The target is a dinitrogenase iron-molybdenum cofactor biosynthesis domain-containing protein from Synergistota: MKKAAVALDGGVVSEHFGRTREFLFVTIEDGKETKRELLAPPGGEHVPGLFPNWVKSMGADTVVAGGMGAQAKNLFRSFGIEICTVPPMDAESAVKALLSGSLESVDKECDHGHGRTCGK

The starting binder is a nanobody, numbered sequentially along its chain: QVQLVESGGGLVQPGGSLRLSCAASGFTISDLYMGWYRQAPGKQRELVARFKLGGPAYYADSVKGRFTISGDNAKNTVYLQMNSLKPEDTAVYYCNALNLRVVTPSGTNNYWGQGTQVTVSS

This is the structural model for those sequences.
Amino acid sequence: MKKAAVALDGGVVSEHFGRTREFLFVTIEDGKETKRELLAPPGGEHVPGLFPNWVKSMGADTVVAGGMGAQAKNLFRSFGIEICTVPPMDAESAVKALLSGSLESVDKECDHGHGRTCGK
Amino acid sequence: QVQLVESGGGLVQPGGSLRLSCAASGFTISDLYMGWYRQAPGKQRELVARFKLGGPAYYADSVKGRFTISGDNAKNTVYLQMNSLKPEDTAVYYCNALNLRVVTPSGTNNYWGQGTQVTVSS
């Protein structure tokens, strides 16, 4: 069982993780989506670590966003949560790509991987 | 049965304005994410704007500040106000309804209209 947290603004993957207004949590079992929840994150967008800690508490193994700051990235890495950085795309397209194993992260911060597939 | 019917397309000069309409039936527009996509000849279909009525809207960078998505619950209709039109806005515009709460193998959480042509030319 795996769970992905998809940061959304207006039904599209959010370019700004820390200002995200909705998250779609997708539960995946044997490559199939079995559950989803569309939730608003906790208030207090200026609280350090609020969103990453909440995403961890929801049991996500992967977080999908268009971008996030270094502090959020460091927290997710310390939690063992995979960071998947994608260009703006429709939420359902992102979910379909996760399920088919074709969603690729464009994060270039680590030179060991490029275009790596998310949620594996 | 869900239906989405677009209207309001046409030929307009650069700098002009158009208002597209999407009349919805078979569901209430406040219940779903409503959006507009466009497809220019030889291009992939792209998301232009999306919102859930009463909430904040997403706009593609290419249209921010020029286009506005809105809705009228009483008429069950979604609009796209397009101002300061440019030749690169020329495309078929499609209305879309999306139910993000449905887990489905068939893709029944997405509904499309047939499209309306917008042409921006001198």

Every structure and every effect on binding described here comes from computation, not experiment.

In what direction, if any, would changing the binder's R to M at position 101 move binding? Downward, by prediction. In CDR3, R101 lies against the target's L38, and the mutant has no reliable pose. Methionine ought to suit a leucine neighbor, so that contact does not explain the decline. The starting design remains the baseline.

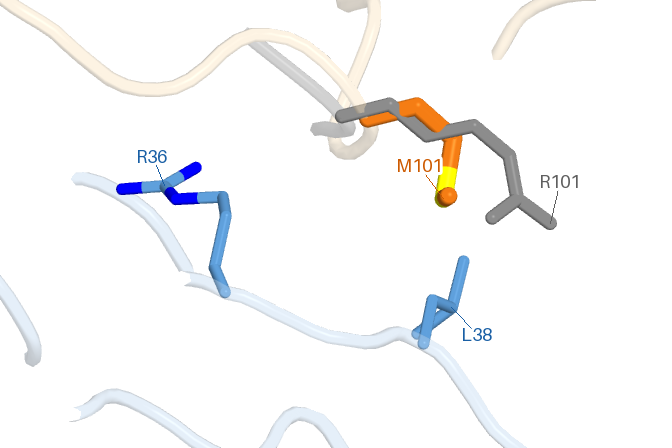
R to M at position 101 near the target's R36 and L38, with the old side chain gray, the new one orange and target residues blue. In every panel, a dashed line is a polar contact in that particular model; the text goes by what most predictions agree on, which may be fewer bonds.

What does combining R to G at position 50, Y to L at 58 and R to M at 101 do to affinity? It lowers predicted affinity, so the baseline stands. In CDR2, R50 rests on the target's G10 and G11 and forms a salt bridge with D90, while Y58 covers the target's V12. The mutant cannot be placed reliably. Glycine cannot supply that salt bridge, but the methionine is already unfavorable alone, so the blame is unclear.

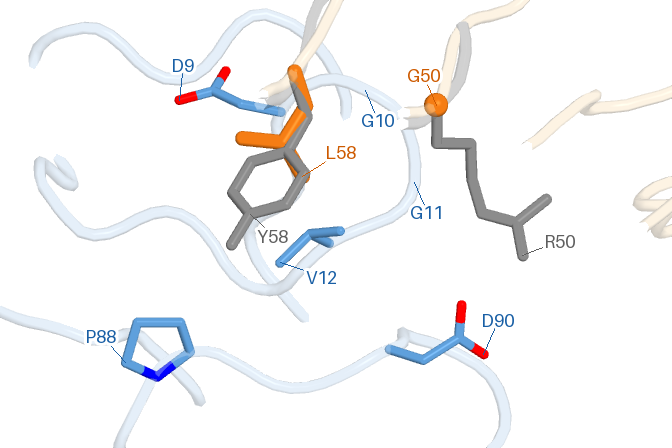
R to G at 50 and Y to L at 58, overlaid on the earlier pose near the target's G10, G11, V12 and D90.

Would a mutant with R to D at position 50 and N to R at 109 outbind the baseline? Probably not; it is predicted to fall short and is set aside. N109, in CDR3, hydrogen-bonds to the target's E92 in the baseline, while the mutant's pose is uncertain. Aspartate at 50 would face the target's D90 with a like charge, a plausible cause, though neither mutation is tested alone.

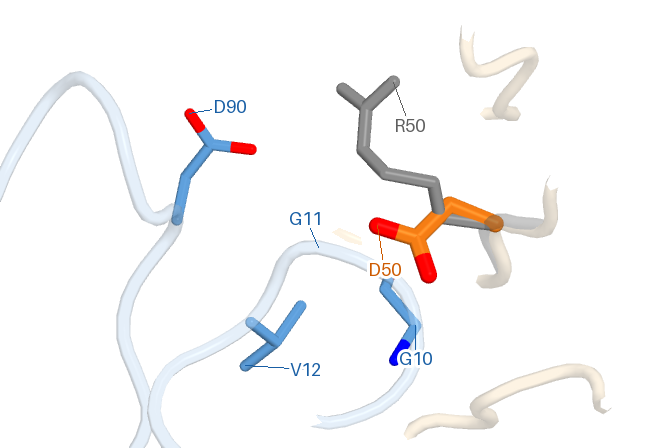
R to D at 50, overlaid on the earlier pose near the target's G10, G11 and D90.

Suppose Y becomes F at position 58. What happens to binding? Predicted binding stays about the same, and tyrosine is retained. Phenylalanine keeps the ring that lies against the target's V12, suggesting the hydroxyl matters little. The mutant's pose is unreliable, however, so this reading is tentative.

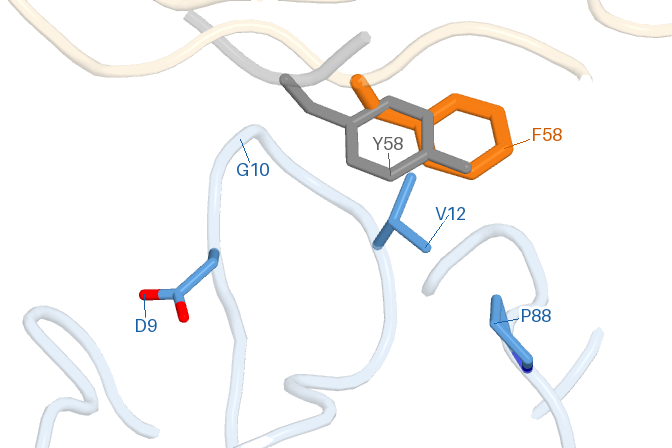
Y to F at 58, with the target's G10, V12 and P88.

Which way, if any, would P to G at position 56 move binding? Upward in the prediction, making this the new baseline. The CDR2 proline leans on the target's R21, whereas glycine only grazes D9, G10 and R21. Elsewhere, the binder's K52 gains a salt bridge to the target's E22, and its L100 meets the target's E92. A smaller, more flexible residue may let the loop settle better.

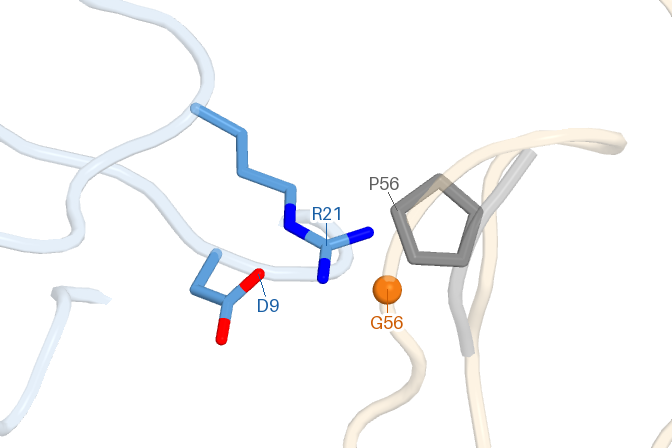
P to G at 56, with the target's D9 and R21.

How is affinity affected by R to K at position 50, G to E at 56 and T to S at 104? Predicted affinity falls, and none is kept. T104, in CDR3, only brushes the target's E92 beforehand, and no dependable pose emerges afterward. Lysine may not reproduce arginine's broad contact with the target's G10, G11 and D90, and glutamate may crowd the target near D9. These effects cannot be separated.

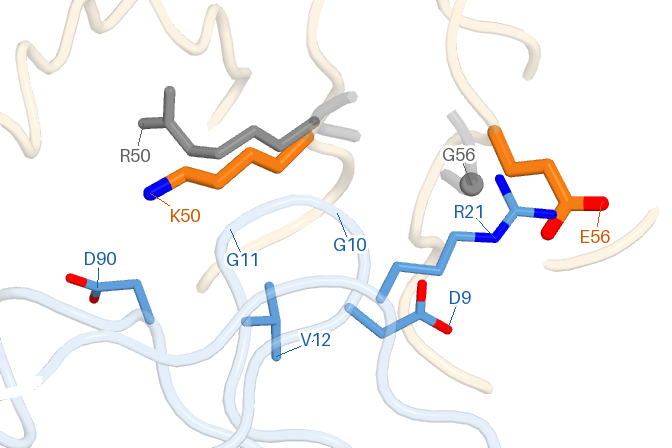
R to K at 50 and G to E at 56, with the target's D9, G10, G11, R21 and D90.

If built, would a mutant with V to Y at position 103 beat the baseline? Probably not; they are predicted to be even, so valine stays. This CDR3 valine touches the target's E33, K35 and R36. Tyrosine keeps E33 and R36 and hydrogen-bonds to the E33 backbone but gives up K35, apparently an even trade.

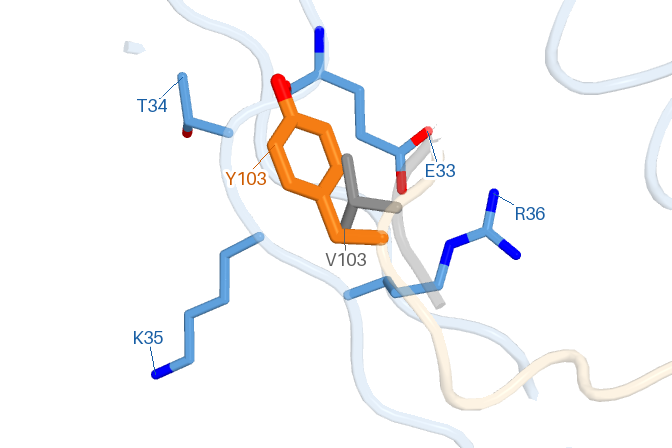
V to Y at 103, with the target's E33, K35 and R36.

Take V to T at position 102, V to Y at 103 and N to P at 110. What happens to binding? Predicted binding increases, and all three CDR3 mutations enter the baseline. Position 102 loses its faint contact with the target's R36, while position 110 gains one with E92. Y103 now lies against the target's E92 and makes a backbone hydrogen bond to R36.

The binder's R50 gains a salt bridge to the target's E92 and a hydrogen bond to the G11 backbone. The binder's L100 exchanges the target's E92 for L24, a better match for a hydrophobic side chain, and N109 loses its bond to E92. Since tyrosine alone is neutral, the gain seems to need one or both companions, perhaps to reshape the loop.

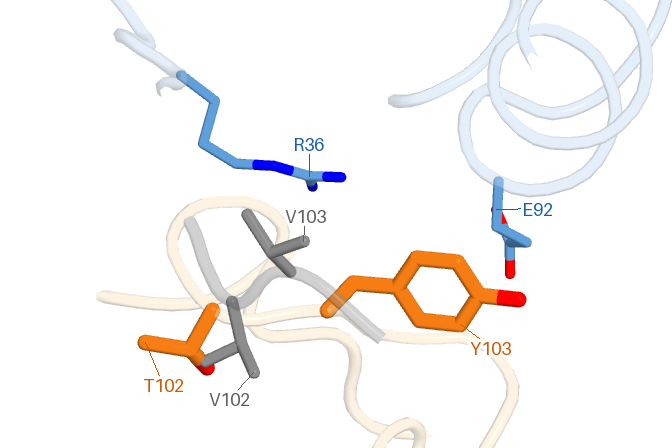
V to T at 102 and V to Y at 103, with the old binder overlaid on the new pose near the target's R36 and E92.

In what direction, if any, would A to H at position 57 shift binding? Sharply upward, by prediction, and histidine joins the baseline. The CDR2 alanine has no lasting contact with the target, and histidine only skims the target's D9 and G10. Such light contact does not account for so large a gain.

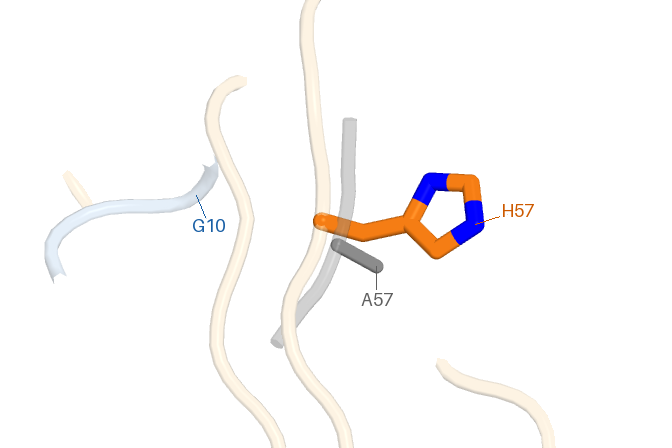
A to H at 57, with the target's G10.

What do L to I at position 53 and H to A at 57 do to affinity? They greatly lower predicted affinity, so the baseline holds. Neither residue at 53, in CDR2, engages the target, and alanine gives up histidine's light contacts. Farther away, the binder's framework Y37 and CDR3 L98 lose the target's E92, and Y103 loses the target's V95. Given histidine's benefit alone, its removal is the likelier cause, perhaps through a shift in the whole binder's seating.

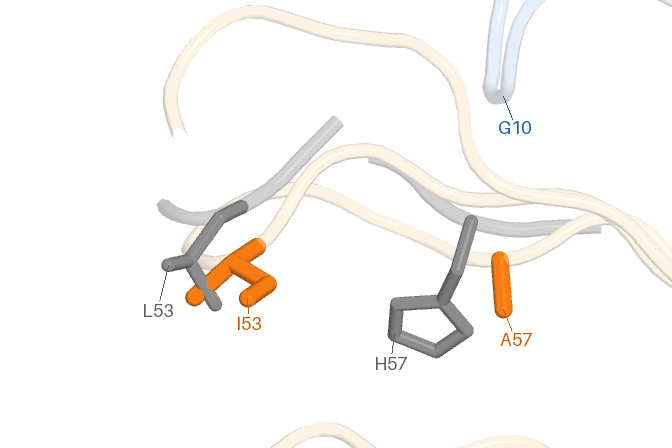
L to I at 53 and H to A at 57, with the target's G10.

Would a mutant with G to R at position 56 bind better than the baseline? Probably not; it is predicted to fall far short, and glycine stays. Glycine sits lightly beside the target's D9, G10 and R21, whereas the mutant finds no convincing pose. With glycine ahead of proline and the glutamate-containing mutant also behind, limited room or a need for flexibility seems likelier than charge alone.

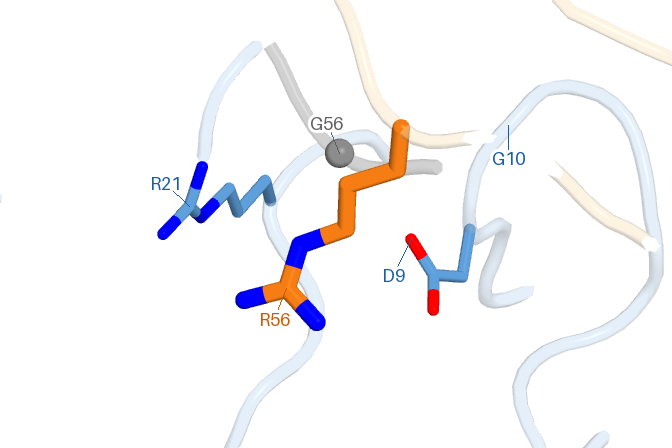
G to R at 56, with the target's D9, G10 and R21.

Suppose Y becomes W at position 33, R becomes K at 50 and Y becomes W at 58. How does binding respond? Predicted binding drops steeply, and the baseline is unchanged. Y33, in CDR1, lies over the target's G10 and G11 and hydrogen-bonds to E22. R50 shares those glycines, and Y58 covers the target's V12. The mutant's placement is unresolved. Larger rings and lysine's smaller charged tip may spoil a close fit, but no single mutation can be blamed.

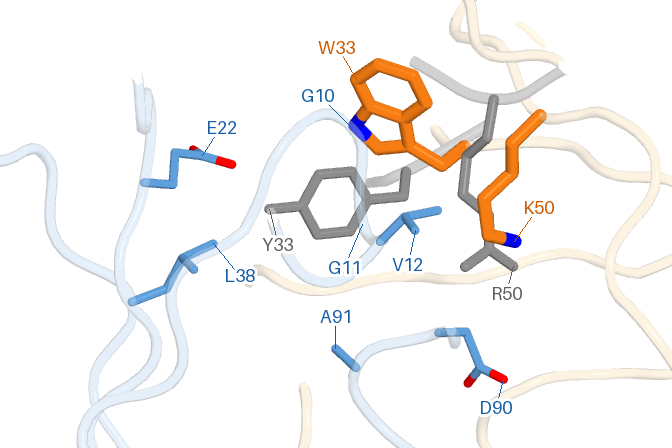
Y to W at 33 and R to K at 50, with the target's G10, G11, E22 and D90.

Which way, if any, would L to V at position 98 move binding? Neither way appreciably, by prediction, so leucine remains. Both side chains touch the target's E92. The binder gains contacts from Y58 to the target's P88 and from Y103 to E33, but its D61 nears the target's like-charged E15. Links from the binder's Y37, K52 and L100 to the target's E92, E22 and L24, respectively, disappear. The changes appear to cancel.

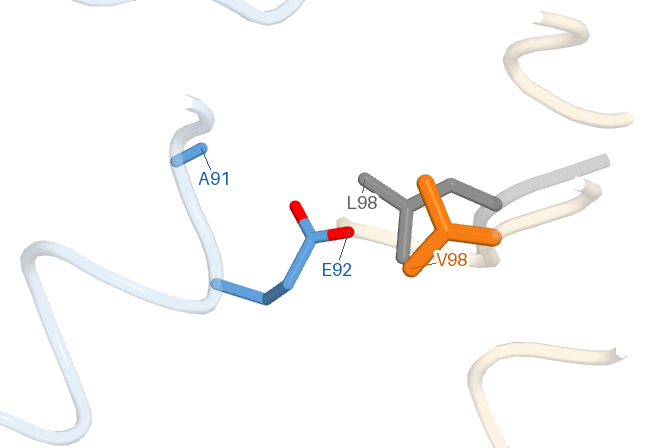
L to V at 98, with the target's A91 and E92.

What do G to R at position 55 and S to G at 106 do to affinity? They raise predicted affinity, and both pass into the baseline. Neither original residue contacts the target steadily, nor does the new CDR3 glycine. In CDR2, R55 lies along the target's R21 and E22, forms a salt bridge with E22 and makes a backbone-to-backbone hydrogen bond with G10. The binder's R101 loses a hydrogen bond to the target's L38 backbone. Arginine's new contacts plausibly explain the gain, though it is not tested alone.

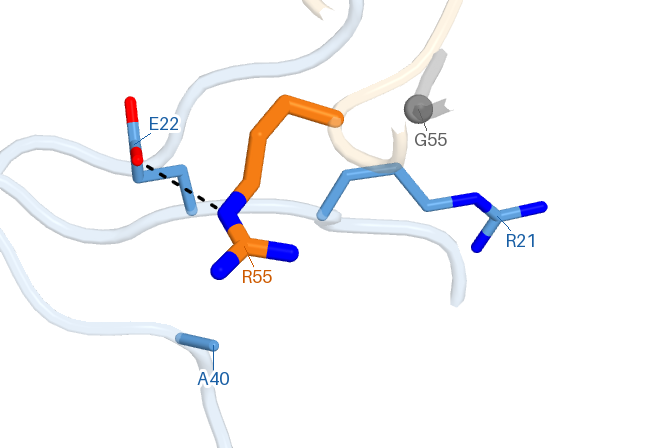
G to R at 55, with the target's R21 and E22.

Would a mutant with Y to R at position 33, G to N at 56 and Y to F at 103 outdo the baseline? Probably not; its predicted binding is far weaker, and it is dropped. No trustworthy pose emerges. The mutations remove the ring over the target's G10, G11 and E22, add bulk at 56, and strip the hydroxyl from the ring beside the target's E92 and V95. Any of these could contribute.

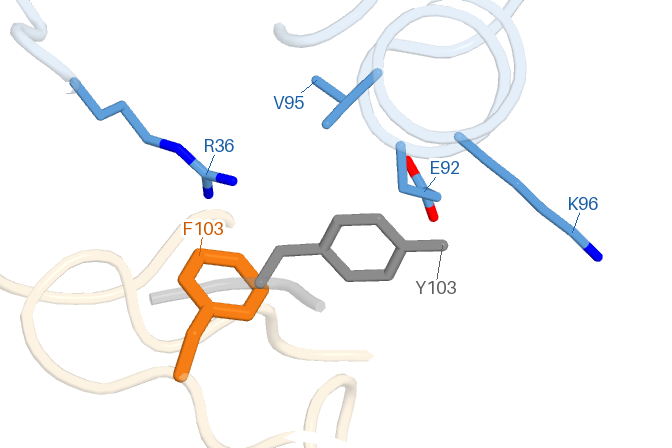
Y to F at 103, overlaid on the earlier pose near the target's R36, E92 and V95.

The best design overall carries G to R at 55, P to G at 56, A to H at 57, V to T at 102, V to Y at 103, S to G at 106 and N to P at 110. It has a confidently modelled interface and far better predicted binding than the start: QVQLVESGGGLVQPGGSLRLSCAASGFTISDLYMGWYRQAPGKQRELVARFKLGRGHYYADSVKGRFTISGDNAKNTVYLQMNSLKPEDTAVYYCNALNLRTYTPGGTNPYWGQGTQVTVSS

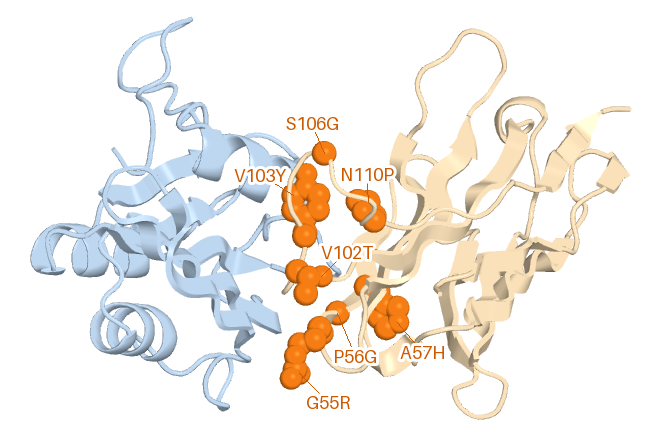
The final complex, with the target pale blue, the binder pale orange and side chains that differ from the start as orange spheres.

The predictions favor a binder that covers the target's G10 to V12 loop with Y33, R50 and an aromatic ring at 58, and meets its acidic residues with positive charges and hydrogen-bond donors. The binder's Y33, K52 and R55 engage the target's E22, Y37 reaches D90 and E92, and R50 pairs with E92. In CDR3, hydrophobic L100 sits against the target's L24, L38 and A91, Y103 against E92 and V95, and P105 against K96, while L100 and Y103 make backbone hydrogen bonds to R36.

The clearest single preferences are glycine at 56, histidine at 57 and arginine over methionine at 101. The predictions argue against long side chains at 56 and, less firmly because those mutations only appear in combinations, against replacing Y33 or R50, even with similar residues.